Substitutions in a minibinder directed at a bacterial TrmB domain protein

The target is a bacterial transcription regulator TrmB N-terminal domain-containing protein.

Target sequence: MLNKIQKEQIKKALLQLDFSGKEADVYCSALLRSDSTVLTIANDTELSRGTVYDIIEKLKFKGYLAEIKKGKKRGITVESPTNKFYALLDAQHEQLQKTKKIVDDILPMIKSVNASEDFKPQIRVYSGDKGFRQVWDEIFAYSGKSWLSIARMETFVKFSGEDYLEEILKKKTKLGFISRAINENSPWARKMQSRDRKDNRNTRLMPKEFVFPSTEIIFGDKIAMFSTAKENTILVIESQDFAQTHRVYFEMLWKFLERGGFSHEK

Starting binder sequence: SDEDEEFLKMIRQLEKALKFLLYAASLLEGDDDGDDDDDDFERFFMKKNSPAAKFLRRQLEHKLKILEMMEKDFLKEDD

Backbone model:
């Protein structure tokens, strides 16, 4: 017997597998009864019999439910759940492989992010002031002495503090780092842009209606992603493919902004 | 023009690449080489809901939104 918590866990899983709320309710009713009918499912779900019938037909078409006969009665049974859900996982894996091939087609144009069987990004998680400083130490250890950034300056400064931001900027120029930035169009971001020459930076601003959720720094084969001070999470993702994909994203957005992209009035 | 069509093609291909990274990131947050006897569904959803996984997913989803808006804006120019 499944308890209420287990039933809710199953429903949440089904919703993530593209079931609607009503489809999940109907499926769960049929899964948990050995003698399901349109009537018993309608009673369990508190849906009209017509609605239940339509959902059952849809789920039958998708292969989740089947009709059975027991003598004169017509019932609803769940198709082998284990086999069905593993087949779904196999289909997702196949779609992932097809998407990977499409990425491989664009990589020569982006200059050689190698499609790799060993796509295994290393993800490190940091927090607090110590973590923030450790990540910036790692950025400044990069021998290429450059980075690309996409930033929400307001949240970044709240996380770092203004004093540490100035330390970062001083160290940047001392060590000869250069950067390009795409920032939200806010007072903080415009202030930083006005200092571009001093700070070895070239900044482009998004239109004012655009707000980035956080800040990221792309350097070499790594991306540092800084959340907000409240969320207090910093990710460093080390992967040649991950970093190169994000570099392509940056370059396309950079070029799009140069062309006057996001112009809204004709 | 041929340049405009190439740019749109690149946007759409990058959208697919970011969707791939989103899915792969969810799997990597959950791949602990575990010998756990837990249900695969439960492990998948628990790992997908970690604070770090939620943050990464949000970043990738926002990039997909920006790419969609770039595509939409670019198609208006072709009118």
């Amino acid at each position: 017997m499944l308890n209420k918590i287990q039933k809710e866990q199953i429903k949440k899983a089904l919703l993530q597998l593209d079931f609607s709320g009503k489809e999940a309710d109907v499926y769960c009713s049929a899964l948990l009864r050995s003698d399901s009918t349109v009537l018993t499912i309608a009673n369990d779900t508190e849906l009209s019999r017509g609605t239940v019938y339509d959902i059952i037909e849809k789920l039958k078409f998708k292969g989740y439910l089947a009709e059975i006969k027991k003598g004169k009665k017509r019932g609803i049974t769940v198709e082998s759940p284990t086999n069905k859900f593993y087949a779904l996982l196999d289909a997702q894996h196949e779609q992932l492989q097809k998407t990977k091939k499409i990425v491989d087609d664009i990589l020569p144009m982006i200059k050689s992010v190698n499609a790799s069987e060993d796509f295994k990004p290393q993800i490190r998680v940091y927090s607090g002031d110590k973590g923030f400083r450790q990540v910036w130490d790692e950025i400044f250890a990069y021998s290429g002495k450059s980075w690309l950034s996409i930033a929400r300056m307001e949240t970044f400064v709240k996380f770092s503090g203004e004093d540490y931001l100035e330390e970062i900027l001083k160290k940047k120029t001392k060590l000869g780092f250069i950067s390009r930035a795409i920032n939200e169009n806010s007072p903080w971001a415009r202030k930083m842009q006005s200092r571009d020459r001093k700070d070895n930076r070239n900044t482009r601003l998004m239109p004012k209606e655009f707000v980035f959720p956080s800040t990221e720094i792309i350097f070499g084969d790594k991306i540092a992603m800084f959340s907000t001070a409240k969320e207090n999470t910093i990710l460093v993702i080390e992967s040649q493919d991950f970093a190169q994909t994000h570099r392509v994203y940056f370059e396309m957005l950079w070029k799009f902004l140069e062309r006057g992209g996001f112009s809204h009035e004709k | 023009s041929d340049e405009d069509e190439e740019f749109l093609k690149m946007i759409r291909q990058l959208e697919k690449a970011l969707k791939f990274l989103l899915y792969a990131a969810s799997l990597l947050e959950g791949d602990d080489d575990g010998d756990d006897d837990d249900d695969d569904f439960e492990r998948f959803f628990m790992k997908k809901n970690s604070p770090a996984a939620k943050f990464l997913r949000r970043q990738l989803e926002h990039k997909l939104k920006i790419l969609e808006m770039m595509e939409k804006d670019f198609l208006k120019e072709d009118d």

All structures here are computer models, and every statement about binding is a prediction drawn from a modeled interface rather than a measurement.

The first round makes Q13F, R58W, M70Q and E77Q in the binder. Gln13 rests on target Ile106, Arg58 forms a salt bridge with Glu231, Glu77 grazes Arg259, and Met70 lies against Met252, Leu253, Phe256 and Phe262. The predicted effect is strongly negative, and the starting design remains the current lead. The variant cannot be placed reliably on the target. Putting a polar amide on the hydrophobic patch under Met70 is a plausible cause, although no substitution can be singled out.

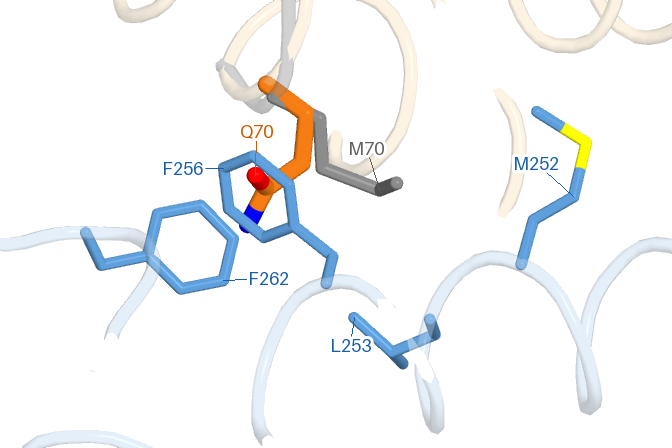
M70Q, with the variant laid onto the earlier pose, showing the old side chain in gray, the new one in orange and target Met252, Leu253, Phe256 and Phe262 in blue. Throughout, dashed lines are the polar contacts of just the one model drawn; the description keeps to bonds found in a majority of the models.

Next come K16Q, L28R and A53L, at binder positions with no steady target contact. Predicted binding is improved, and all three are carried forward. Arg28 reaches target Lys120 and Pro121, hydrogen bonding to the latter's backbone, while binder Leu18 settles on Thr245. Gln16 and Leu53 stay clear of the target, but could act through the binder's fold, so the credit remains shared.

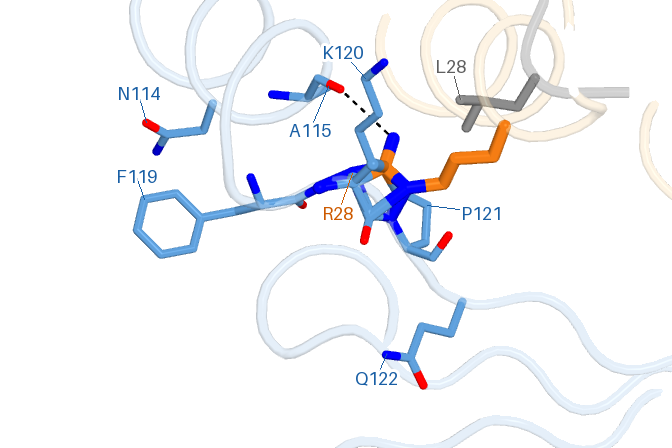
L28R beside target Phe119, Lys120, Pro121 and Gln122.

The third round combines L14I, F55N, R58Y and I66Y. Binder Leu14 contacts target Thr245, Val248, Tyr249 and Met252, while Phe55 covers Ser214, Met225, Phe226, Ser227 and Leu235. Arg58 pairs with Glu231, and Ile66 touches Phe210 and Tyr249. The set is predicted to destabilize the complex severely and is discarded. No dependable pose emerges, perhaps because several packing surfaces are disturbed at once.

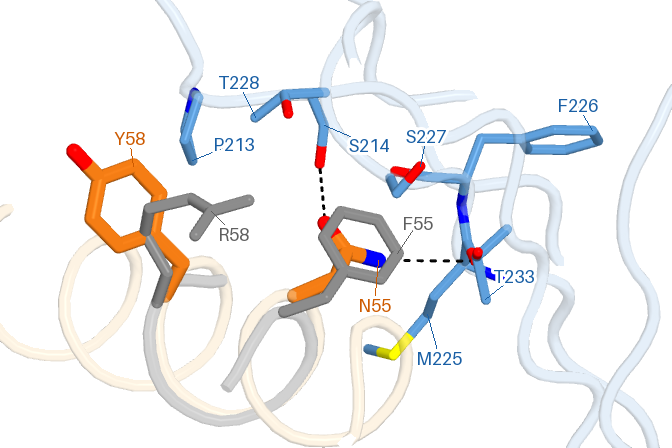
F55N and R58Y near target Pro213, Ser214, Met225, Phe226 and Ser227.

R28E reverses the charge of the binder residue that touches target Lys120 and Pro121. Predicted binding is essentially unchanged, and Arg28 stays. The glutamate makes no lasting contact, and binder Leu21 leaves Thr245. The arginine's contacts therefore seem dispensable, which weakens them as an explanation for the earlier gain.

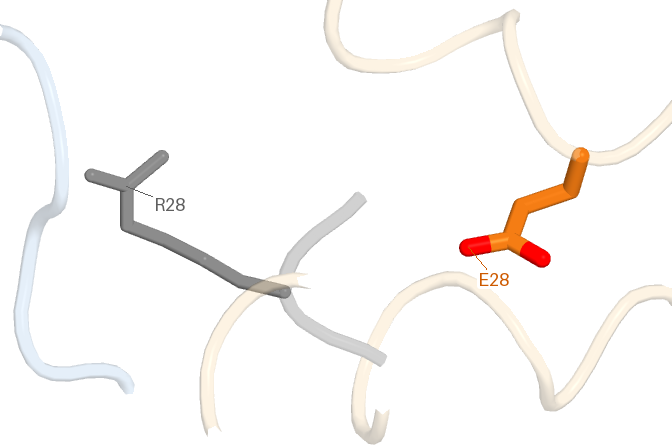
R28E, with the old binder laid onto the new pose and no target residue close enough to draw.

R28F replaces the same arginine, still on Lys120 and Pro121, with an aromatic ring. The predicted effect is negative, so the current lead is retained. Phe28 touches only Lys120. Because glutamate also loses the backbone hydrogen bond without penalty, a likelier reading is that this peripheral position suits polar side chains better than hydrophobic ones.

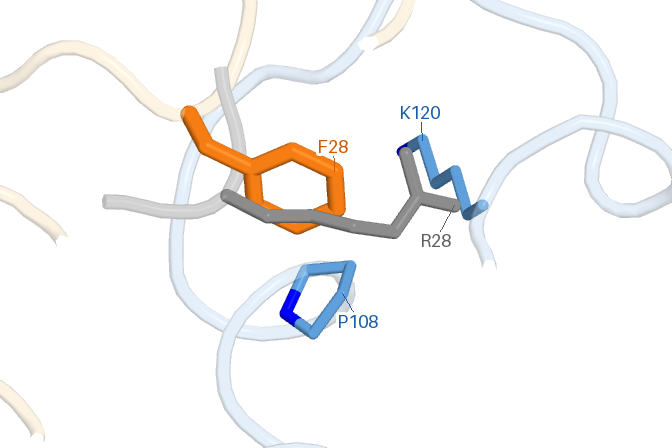
R28F near target Pro108 and Lys120, with the old binder laid onto the new pose.

L56A shortens a leucine in the binder's third helix that sits against target Met225, Ile237 and Phe242. Predicted binding is reduced, and the substitution is dropped. Alanine only brushes Leu235, and its methyl group is probably too small to fill this hydrophobic space.

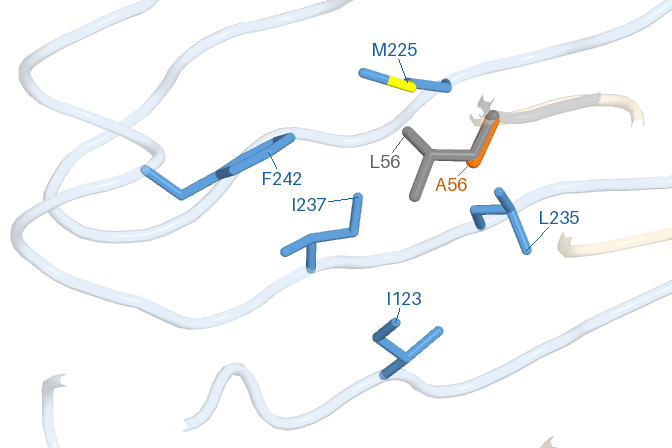
L56A among target Ile123, Met225, Leu235, Ile237 and Phe242.

In the seventh round, L21Q alters a residue of the binder's first helix that lies on target Phe242 and Thr245. It is predicted to stabilize the complex, and the variant becomes the current lead. Gln21 keeps both contacts and adds hydrogen bonds to Thr245 and His246. Binder Lys63 also gains a hydrogen bond to His246, while Leu18 leaves Thr245. Glutamine appears to suit this partly polar surface because it can pack much as leucine does while also satisfying nearby polar groups.

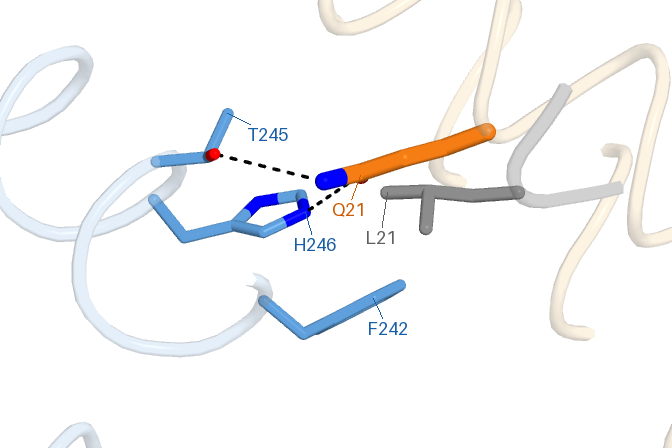
L21Q beside target Phe242, Thr245 and His246.

H62N replaces a binder histidine that hydrogen bonds to the backbone of target Val211 and rests on Phe212 and Pro213. The predicted effect is neutral, and His62 is kept. Asn62 retains only Pro213, while binder Ile66 moves from Phe210 to Phe212, possibly making up for the lost ring contact.

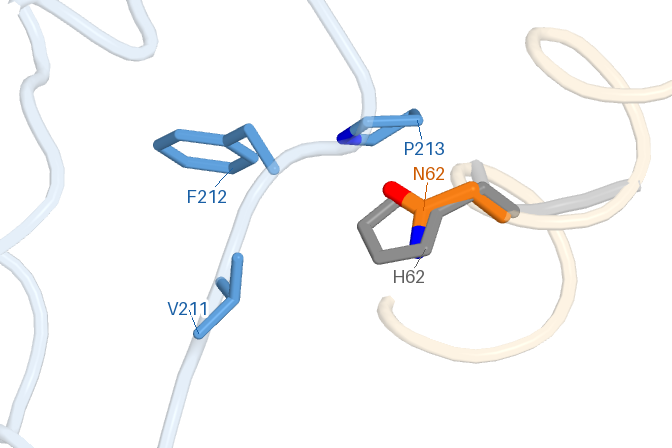
H62N against target Val211, Phe212 and Pro213.

The ninth round introduces P51K, F55V, R58D and F74I, all in the binder's third helix. Pro51 has no steady contact, Phe55 covers the target surface around Met225, Ser227 and Leu235, Arg58 pairs with Glu231, and Phe74 touches Phe256 and Arg259. The predicted effect is positive, and all four enter the current lead.

The binder shifts, bringing Val55 onto target Ser227, Glu231 and Thr233, and both Lys51 and Lys54 against Glu231. Ile74 keeps Phe256, Phe7 gains Lys255, and Gln59 adds a hydrogen bond to Glu216. Meanwhile Gln21 loses Thr245, Leu56 loses Ile237, and Asp58 sits near the like charge of Glu231. The smaller valine may let the helix seat differently, with the lysines offsetting the repulsion, but the individual contributions are unresolved.

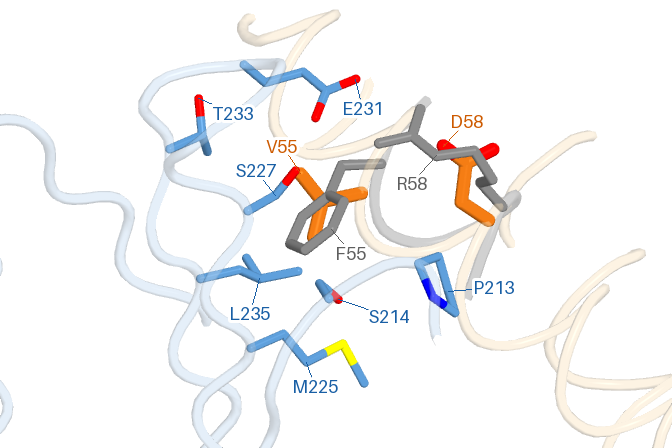
F55V and R58D near target Met225, Ser227, Glu231, Thr233 and Leu235.

E42I, K51L and K63W follow. Binder Glu42 has no steady partner and Lys51 lies against target Glu231. Lys63 forms a salt bridge with Glu216, hydrogen bonds to His246 and packs against His246 and Tyr249. Predicted binding is sharply reduced, and none is adopted. Ile42 remains off the target and Leu51 still touches Glu231. Trp63 contacts Ile150, Tyr249, Phe250 and Leu253 and hydrogen bonds to Glu216, but the pose moves, breaking the bonds from Gln21 to His246 and from His62 to Val211. The new packing may not repay the lost salt bridge and the displacement, though the other two substitutions could contribute.

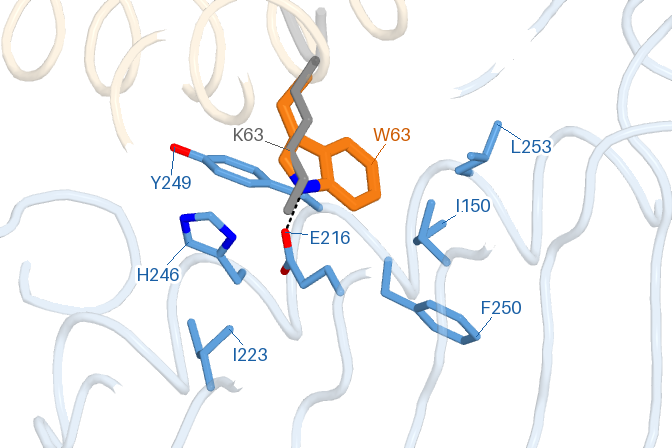
K63W among target Ile150, Glu216, His246, Tyr249, Phe250 and Leu253.

F20T changes a binder residue with no consistent target contact. The predicted effect is negligible, and Phe20 remains. Thr20 is likewise outside the interface, which probably explains the tolerance. Elsewhere, binder Leu56 regains Ile237 and Met70 loses Met252.

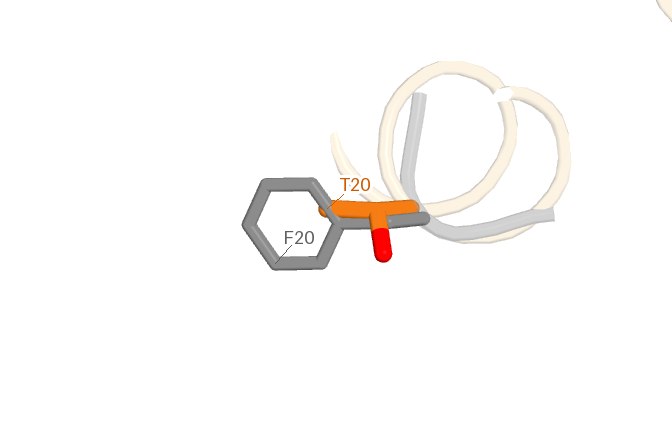
F20T, with no target residue close enough to draw.

The twelfth round repeats H62N in the shifted pose, where His62 still engages target Val211, Phe212 and Pro213. Again predicted binding is about the same, and the current lead stands. Asn62 touches only Pro213. Binder Ile66 trades Tyr249 for Met206 and Phe212, Leu56 reaches Ile237, and Lys51 and Lys54 leave Glu231, suggesting that these lysine contacts are not essential.

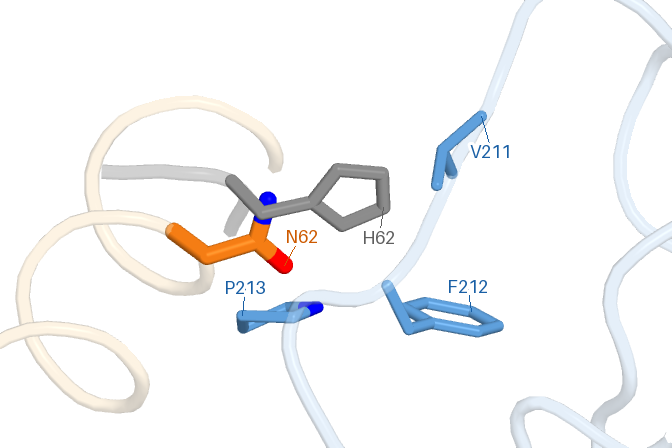
H62N beside target Val211, Phe212 and Pro213.

L56I moves the branch point of a binder side chain that now rests only on target Met225. It is predicted neither to stabilize nor to destabilize the complex appreciably, and is not kept. Ile56 contacts Ile123, Leu235 and Ile237 instead. Among other adjustments, binder Lys48 reaches Val125 and Gln59 loses its bond to Glu216. Taken with the alanine result, this suggests that hydrophobic bulk matters more here than exact shape.

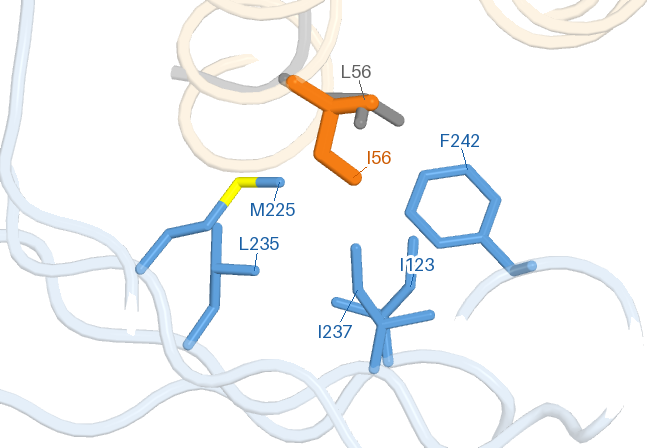
L56I among target Ile123, Met225, Leu235, Ile237 and Phe242.

A24Q, A52G and H62N are then made together. Binder Ala24 has no steady contact, Ala52 touches target Val125, and His62 lies on the loop from Val211 to Pro213. Predicted binding shows no clear change, leaving the current lead in place. Gln24 reaches Phe119, Gly52 only skims Val125, Thr233 and Leu235, and Asn62 this time keeps the backbone bond to Val211 along with the Pro213 contact. Binder Ile66 again picks up Phe212, while Lys51, Lys54 and Val55 leave Glu231. Small gains and losses may cancel.

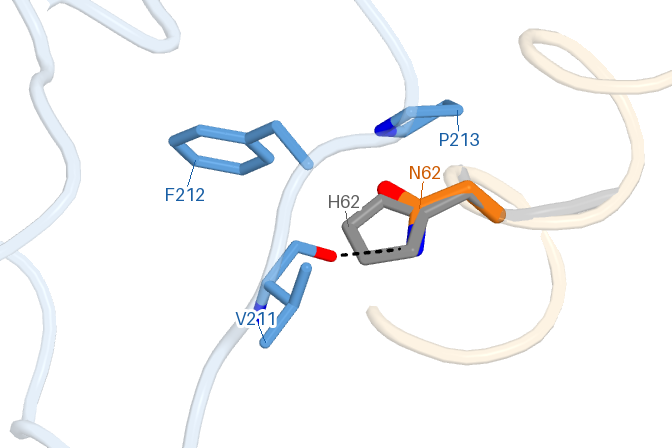
H62N along the target loop of Val211, Phe212 and Pro213.

The fifteenth round makes F45R, K63R and L67F. Binder Phe45 grazes target Ile123, Lys63 engages Glu216, His246 and Tyr249, and Leu67 rests on Tyr249. The combination is predicted to destabilize the complex and is set aside. Arg45 makes no steady contact, Arg63 preserves the salt bridge and hydrogen bond, and Phe67 spans Tyr249 and Met252. The pose shifts, and binder Glu3 gains a salt bridge with Arg259, but Gln21 loses its bond to His246, and Lys51 and Val55 leave Glu231. Larger side chains may crowd the region around Tyr249, although the contacts do not establish a cause.

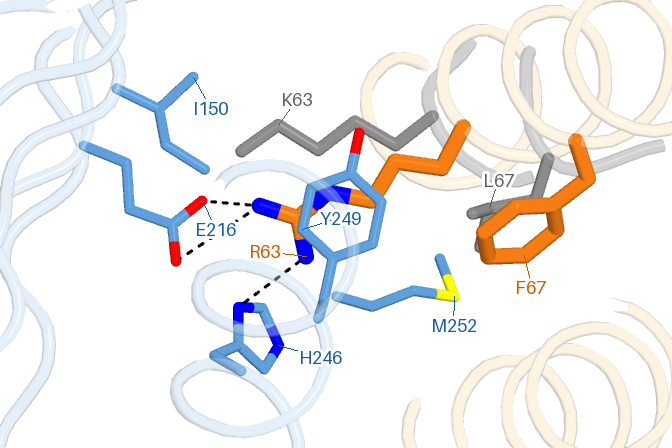
K63R and L67F near target Glu216, His246, Tyr249 and Met252, with the old binder laid onto the new pose.

The best design overall is the one from the ninth round, carrying K16Q, L21Q, L28R, P51K, A53L, F55V, R58D and F74I. Its interface is modeled with confidence, and its predicted binding is greatly improved over the start.

Final binder sequence: SDEDEEFLKMIRQLEQALKFQLYAASLREGDDDGDDDDDDFERFFMKKNSKALKVLRDQLEHKLKILEMMEKDILKEDD

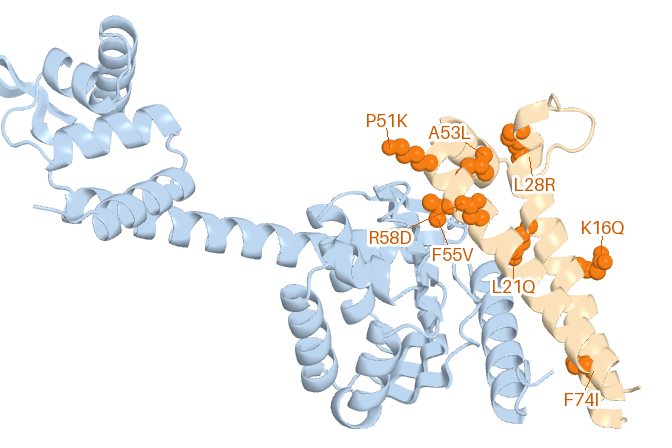
The whole final complex, with the target in pale blue, the binder in pale orange and side chains that differ from the start as orange spheres.

The predictions favor a binder whose first and third helices cover the target's hydrophobic surface from Val248 to Phe256, together with Phe210 and Phe262. Binder Phe7, Met10, Leu14, Ile66, Leu67, Met69, Met70 and Ile74 supply this nonpolar cover, although none is tested alone. Position 56 needs the bulk of leucine or isoleucine, and valine at 55 belongs to a favorable combination. Polar contacts complete the modeled interface, with Gln21 on target His246, Gln59 on Ser214 and Glu216, Lys63 on Glu216 and His246, and Asp4 on Arg259. Of these, only glutamine at 21 has its benefit isolated. Position 62 accepts histidine or asparagine, position 28 either charge, and position 20 phenylalanine or threonine.

The predictions argue against alanine at 56 and phenylalanine at 28. More tentatively, because each appears only alongside other substitutions, they disfavor glutamine at 70, asparagine at 55, aromatic residues at 58, and larger side chains at 63, 66 and 67.